Interviewer: The target is an ASCH domain-containing protein from uncultured Desulfovibrio sp.

Target sequence: MIYPVISIRQPWAALILLGLKDIENRSWPLPDAYVGVPILLHSSKASRFDPQSINREAHRRGMCILPCDARHVARTGCILGAIVFDGCQGNFGTPQSRWCDEDALFWWHIQEVTRLPQPIPASGHLRFWTFDLV

Starting minibinder: LAGLSPEQRRRFIRALRAFIPRVIRNIRVFLRRLEKSGLSREEKREEAEDYAENLGILIARFFPVNLR

Folding the sequences together gives this model.
Amino acid sequence: MIYPVISIRQPWAALILLGLKDIENRSWPLPDAYVGVPILLHSSKASRFDPQSINREAHRRGMCILPCDARHVARTGCILGAIVFDGCQGNFGTPQSRWCDEDALFWWHIQEVTRLPQPIPASGHLRFWTFDLV
Amino acid sequence: LAGLSPEQRRRFIRALRAFIPRVIRNIRVFLRRLEKSGLSREEKREEAEDYAENLGILIARFFPVNLR
């Protein structure tokens, strides 16, 4: 099956999959065709990623990460799960969430996340791309 | 302007006053990132054109939301 995919850098990909981060910050609007559609989440490749940054970014926003094994979601260069976006708001200066970046043009709201049982290594691409998930 | 109540007009002006500085800041951040990107002149032009289009979409969405 061919699925749409979006690449997101760590630690933000992990924070989304842990259910803590409910906003994706982008410079372009969420296309209407992808609203309410399951989209695979790919974590961008990185030569340097400190898994402790997941905890630090949650802590900066007053959130606790429960003692859970986040190993599968702390990977880079992998499809880790899926997201459903339910809307897109322009940055008019009124943030809807502690995760809204004031430098982003658009805030995409995350309605639902799912984790894959095993990470799937993949090379990422810009914007939306496709992956054959057999 | 015509058809707005005094309260609606005041809310719109307040929203506009908050919006303009955010747009300017966003442009400055974008230009700084573009300068530091290492992209070719042609690639920078393409990125700037794409950014301008998306900024236009944001601006166009501001008016219907704040003129209701």
């Amino acid at each position: 099956m061919i699925y749409p995919v979006i690449s997101i850098r760590q630690p933000w990909a992990a924070l989304i999959l842990l259910g803590l981060k409910d906003i994706e910050n982008r410079s372009w609007p969420l296309p209407d065709a992808y609203v309410g559609v399951p989209i695979l989440l790919h974590s961008s490749k990185a030569s340097r990623f400190d898994p402790q940054s997941i905890n630090r970014e949650a802590h900066r926003r007053g959130m606790c990460i429960l003692p859970c094994d986040a190993r599968h979601v702390a990977r880079t260069g992998c499809i880790l799960g899926a997201i459903v976006f339910d809307g897109c708001q322009g940055n008019f200066g009124t943030p809807q969430s502690r995760w809204c970046d004031e430098d982003a043009l658009f805030w995409w709201h995350i309605q639902e996340v799912t984790r894959l049982p095993q990470p799937i290594p993949a090379s990422g691409h810009l914007r939306f791309w496709t992956f054959d998930l057999v | 302007l015509a058809g707005l109540s005094p309260e609606q007009r005041r809310r719109f002006i307040r929203a506009l006053r908050a919006f303009i500085p955010r747009v300017i800041r966003n442009i400055r951040v974008f230009l700084r990132r573009l300068e530091k990107s290492g992209l070719s002149r042609e690639e920078k032009r393409e990125e700037a054109e794409d950014y301008a289009e998306n900024l236009g979409i944001l601006i166009a969405r501001f008016f219907p939301v704040n003129l209701r």

All structures and binding effects here come from computation, not measurement.

The first candidate is R22A+F62L. Is that a predicted gain, a loss or neutral for binding?

Designer: A loss. In the starting design, R22 on the binder's first helix hydrogen-bonds to the backbone of target G93, and F62 on the second helix rests against target F92. Alanine gives up the side-chain hydrogen bond and leucine the aromatic ring. The candidate has no reliable placement on the target, and either change could be responsible.

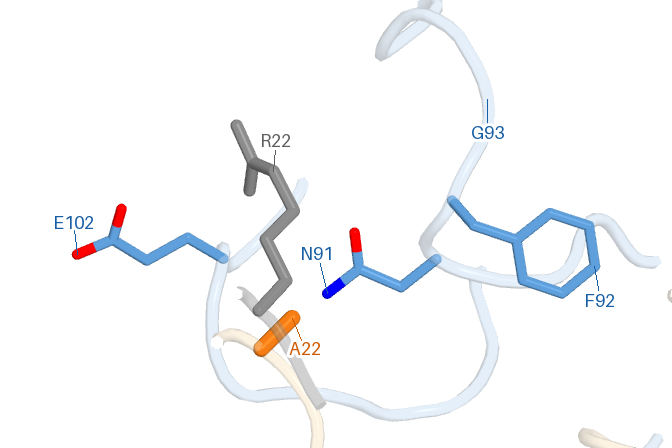
R22A near target N91, F92, G93 and E102, with the old side chain gray, the new one orange and target residues blue. Throughout, dashed lines are the polar contacts of just the one model drawn; some don't hold up in repeat predictions, and the text doesn't count them.

Interviewer: Suppose F19W+R25G were present. Would the model make this a poorer binder?

Designer: No, about as good as before. On the first helix, tryptophan keeps F19's contact with target F92, while glycine gives up R25's salt bridges to target E102 and D103. Elsewhere, binder R61 pairs with target D32 and binder F62 reaches C88 and Q89, but binder I57 and R61 leave F106. These shifts may offset each other. The starting design remains the current lead.

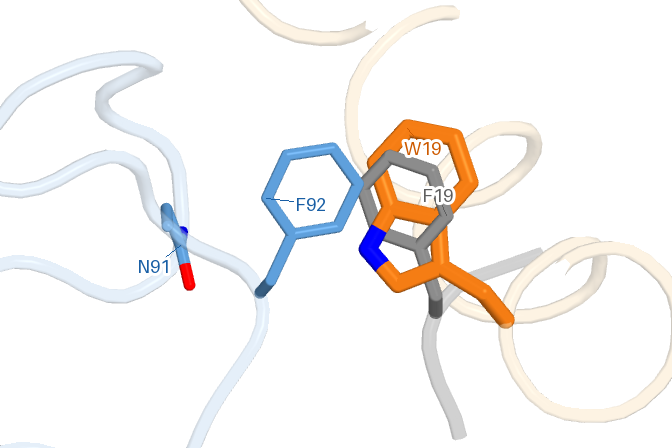
F19W beside target N91 and F92.

Interviewer: True or false: F62L alone would boost predicted affinity.

Designer: False; it goes down, and the binding arrangement becomes uncertain. This isolates the loss of the binder's ring next to target F92. Leucine is still hydrophobic, so I infer that the broad aromatic face of phenylalanine matters here.

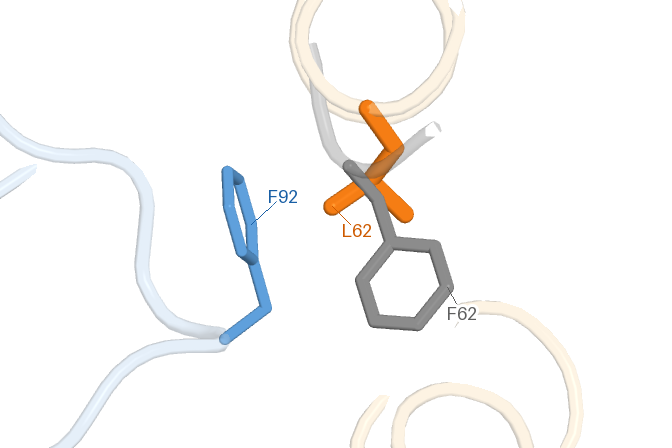
F62L beside target F92.

Interviewer: How is modelled binding affected by N26V+N54L?

Designer: Negatively. Binder N26, on the first helix, hydrogen-bonds to the backbone of target D103 and touches L105. Binder N54, on the second, lies against the target loop at S27 and W28. Both polar amides become branched hydrocarbons, but with no dependable model of the complex, I can't say which fits badly.

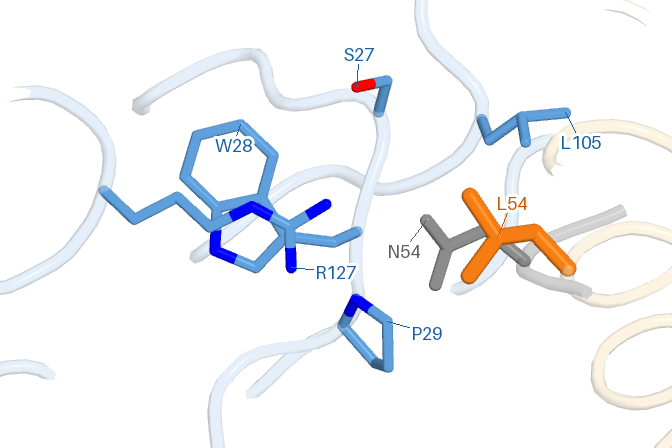
N54L near target S27, W28, P29, L105 and R127.

Interviewer: Would N54M+L58A be expected to bind less well than the current lead?

Designer: Yes, far less well. Binder L58 sits centrally on the second helix, contacting target G90, N91, F92, L105 and F106. Alanine would probably leave a hollow there, while methionine puts a longer chain by target S27 and W28. Both are plausible causes, and the prediction settles on no clear arrangement.

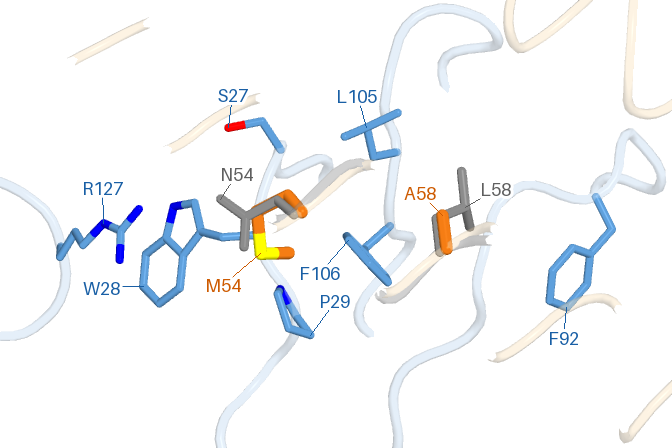
N54M+L58A laid onto the earlier design's pose, near target S27, W28, F92, L105 and F106.

Interviewer: Is predicted binding lower or higher after D50G+I57V?

Designer: Lower. On the second helix, D50 forms a salt bridge with target R127, and I57 nestles against target P29 and F106. Glycine removes the charge and tends to loosen a helix, while valine shortens the hydrophobic reach. The docking is uncertain, and the two effects can't be separated.

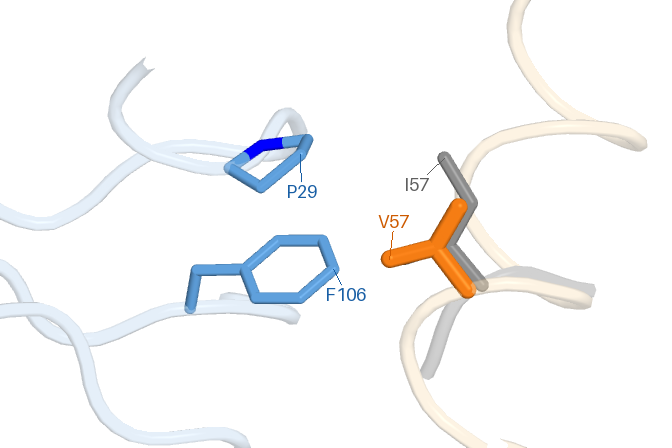
I57V beside target P29 and F106.

Interviewer: How would you label N54W in the predictions: gain, loss or neutral?

Designer: A large loss, with no trustworthy bound structure. A small amide on the binder becomes the bulkiest side chain available. Target W28 might look like an inviting aromatic partner, but I suspect there is too little room against that loop.

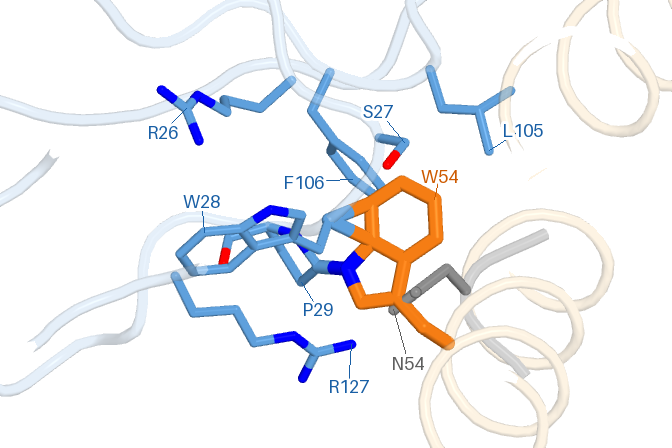
N54W near target S27, W28, P29 and L105.

Interviewer: Suppose it were N54F instead. Would that be a poorer binder in the model?

Designer: Yes, a poorer one, though the drop is smaller than with tryptophan. Phenylalanine still brings a rigid ring to target S27 and W28, and it lacks asparagine's polar groups. Crowding or lost polarity could explain it, but the placement is too doubtful to tell.

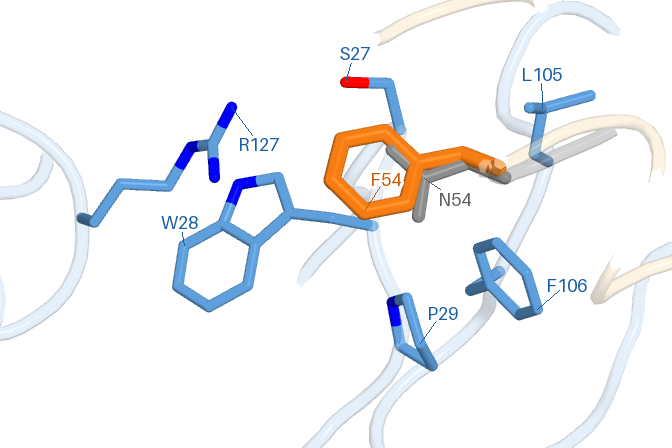
N54F near target S27, W28, P29 and F106.

Interviewer: True or false: V29L+D50N would raise the computed affinity.

Designer: False; it stays level. Leucine on the first helix touches target D103 just as valine does. Asparagine at binder position 50 loses the salt bridge to target R127 and finds no steady replacement. That bridge seems dispensable, unless the leucine compensates. Neither change is carried forward.

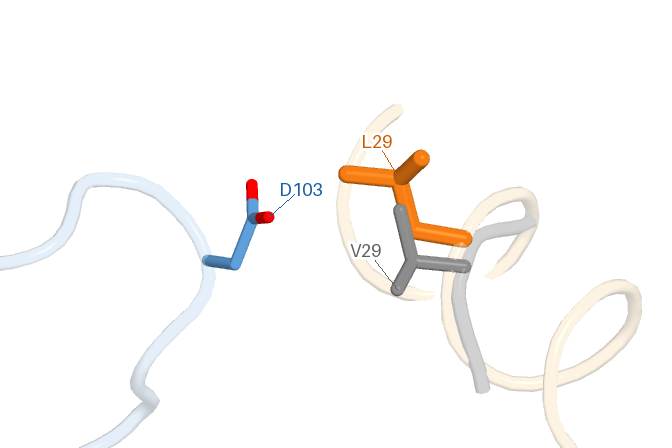
V29L beside target D103.

Interviewer: What does R22P+I57L do to predicted binding?

Designer: It weakens it, and no convincing complex emerges. Proline removes the binder's hydrogen bond to target G93 and may distort the first helix. Leucine keeps the size of binder I57 but moves its branch point, which could alter the fit against target P29 and F106. Neither is tested alone.

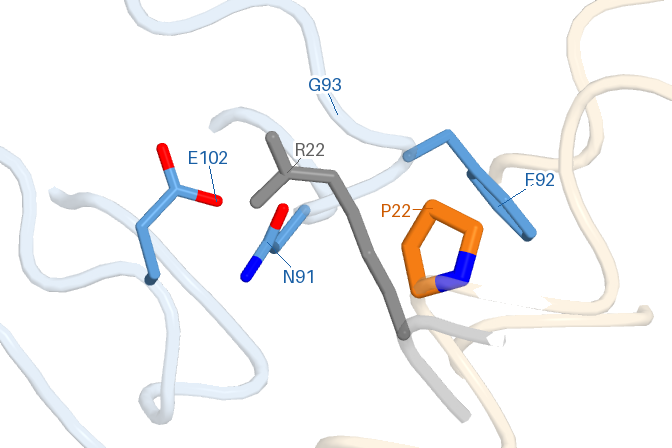
R22P near target N91, F92, G93 and E102.

Interviewer: Would L58R bind less well than the current lead, according to the model?

Designer: Yes, much less well. Binder L58 fills a largely hydrophobic patch formed by target F92, L105 and F106. Arginine brings a long, charged chain that is probably costly to bury there. Its actual contacts are unresolved, but this single change shows how sensitive the position is.

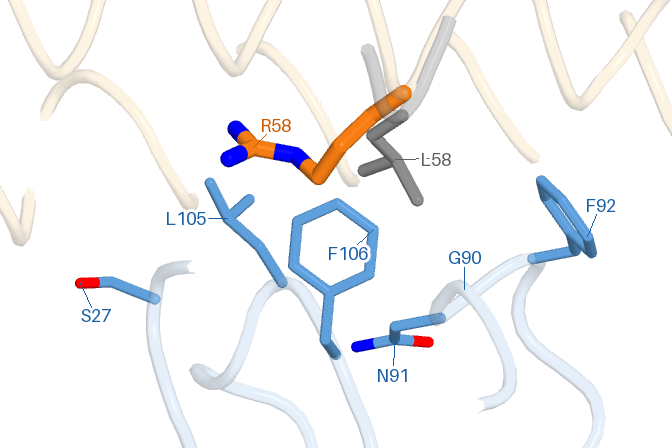
L58R laid onto the earlier design's pose, near target G90, N91, F92, L105 and F106.

Interviewer: After N54Q, is expected binding lower or higher?

Designer: Far lower, and the model cannot place the binder with confidence. Glutamine keeps the amide and adds just one methylene, so polarity alone is not enough beside target S27 and W28. Together with the ring substitutions, this suggests that the site needs asparagine's short reach and particular geometry.

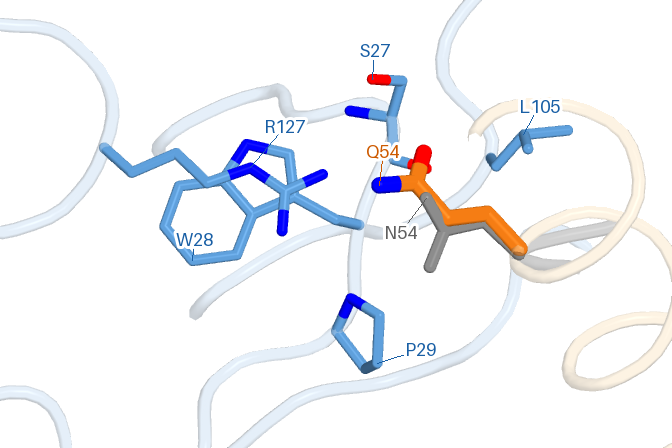
N54Q laid onto the earlier design's pose, near target S27, W28 and P29.

Interviewer: Take N26L. Is it a modelled gain, a loss or neutral?

Designer: A gain. Binder position 26 gives up its hydrogen bond to the backbone of target D103, and leucine lies against both D103 and L105. Binder V23 now touches target F92, and binder R22 hydrogen-bonds to the backbone of N91. Meanwhile, R22 stops leaning on target G93 and binder R61 leaves F106. Hydrophobic contact beside L105, with this resettling, seems worth more than the old bond. The earlier valine came paired with N54L, so it says little against that reading. N26L becomes the current lead.

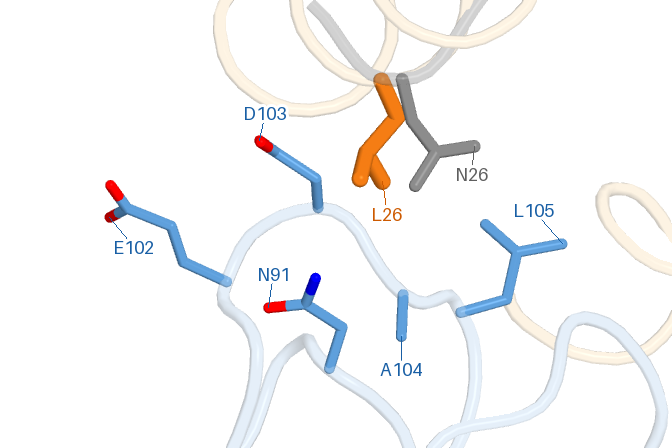
N26L near target N91, E102, D103, A104 and L105.

Interviewer: Suppose D50P+L58H were added. Would you predict a poorer binder?

Designer: Yes, a far poorer one, with no well-defined complex. Proline removes the binder's salt bridge to target R127 and may disrupt the second helix. Histidine puts a polar ring where binder L58 meets target G90, F92, L105 and F106. That echoes the arginine result, though the proline could contribute too.

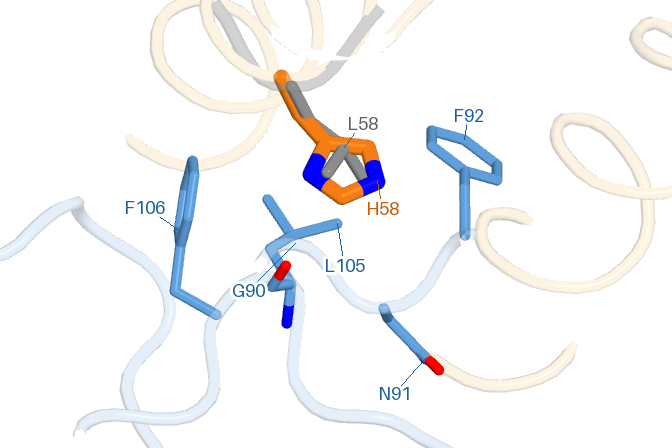
L58H near target G90, N91, F92, L105 and F106.

Interviewer: True or false: L26M+L58F would improve predicted affinity.

Designer: False; it falls sharply, and the binder's position is left in doubt. Both replacements are hydrophobic, but flexible methionine replaces the leucine against target D103 and L105, and a wider ring replaces the one against F92, L105 and F106. Shape apparently matters as well as hydrophobicity, at one site or both.

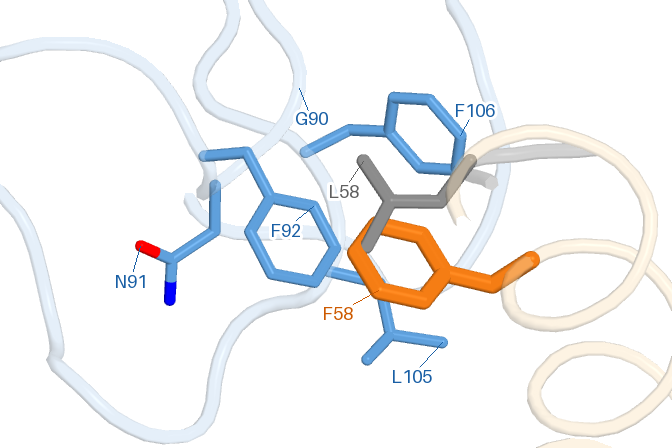
L58F near target G90, N91, F92, L105 and F106.

Interviewer: How is computed binding affected by R22K+R33H?

Designer: Positively. Both sit on the first helix. In the current lead, R22 hydrogen-bonds to target N91, including its backbone, and touches F92, while R33 forms a salt bridge with target D103. Lysine keeps a hydrogen bond to N91, and histidine makes no lasting target contact. Unlike alanine or proline, lysine preserves a long hydrogen-bond donor, but the contacts don't explain the improvement. Both changes go into the current lead.

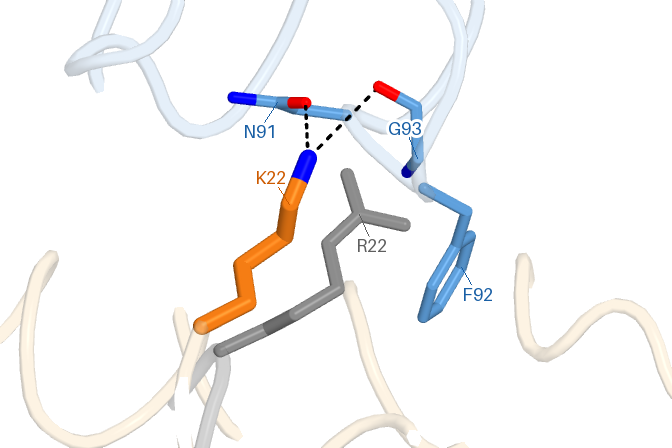
R22K beside target N91, F92 and G93.

Interviewer: Would Y51W+P64A be predicted to bind less well than the current lead?

Designer: No, it would bind far better. On the second helix, tryptophan keeps Y51's contact with target L105 and offers a larger ring surface. Position 64 has no steady target contact before or after, but binder R61 and V65 gain contacts with target F92. Replacing proline may let that end of the helix settle against the target. The credit can't be divided, and both changes are kept.

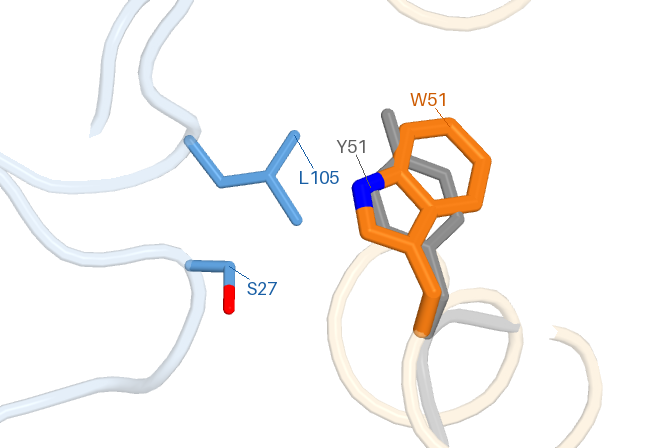
Y51W beside target S27 and L105.

Interviewer: Which design comes out best overall?

Designer: That one, carrying R22K+N26L+R33H+Y51W+P64A. It is predicted to bind far better than the start, with a confidently modelled interface.

Final sequence: LAGLSPEQRRRFIRALRAFIPKVIRLIRVFLRHLEKSGLSREEKREEAEDWAENLGILIARFFAVNLR

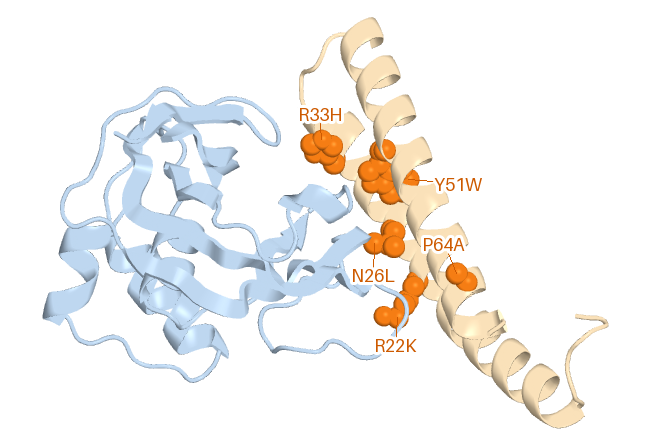
The whole final complex, with the target pale blue, the binder pale orange and side chains that differ from the start as orange spheres.

Interviewer: What does this target want from a binder?

Designer: The predictions favor well-fitted hydrophobic side chains over target F92, L105 and F106. On the binder, that means leucine at 58 in the centre, phenylalanine at 62 against F92 and leucine at 26 against L105. Binder F19, R61 and V65 also surround F92, and I57 covers target P29 and F106. Tryptophan at 51 with alanine at 64 is favored as a pair.

Among the binder's polar positions, they favor asparagine at 54, which in the final model hydrogen-bonds to the backbone of target S27. Lysine at 22 supplies a hydrogen bond to target N91 and is favored together with histidine at 33. Salt bridges from binder positions 25, 33 and 50 seem more negotiable, since each disappears in a paired change without a predicted net loss.

The predictions argue against longer or bulkier side chains at binder position 54, arginine at 58 and trading the ring at 62 for leucine. More tentatively, because the evidence comes from pairs, they discourage other replacements at 57 and 58, and proline within either helix.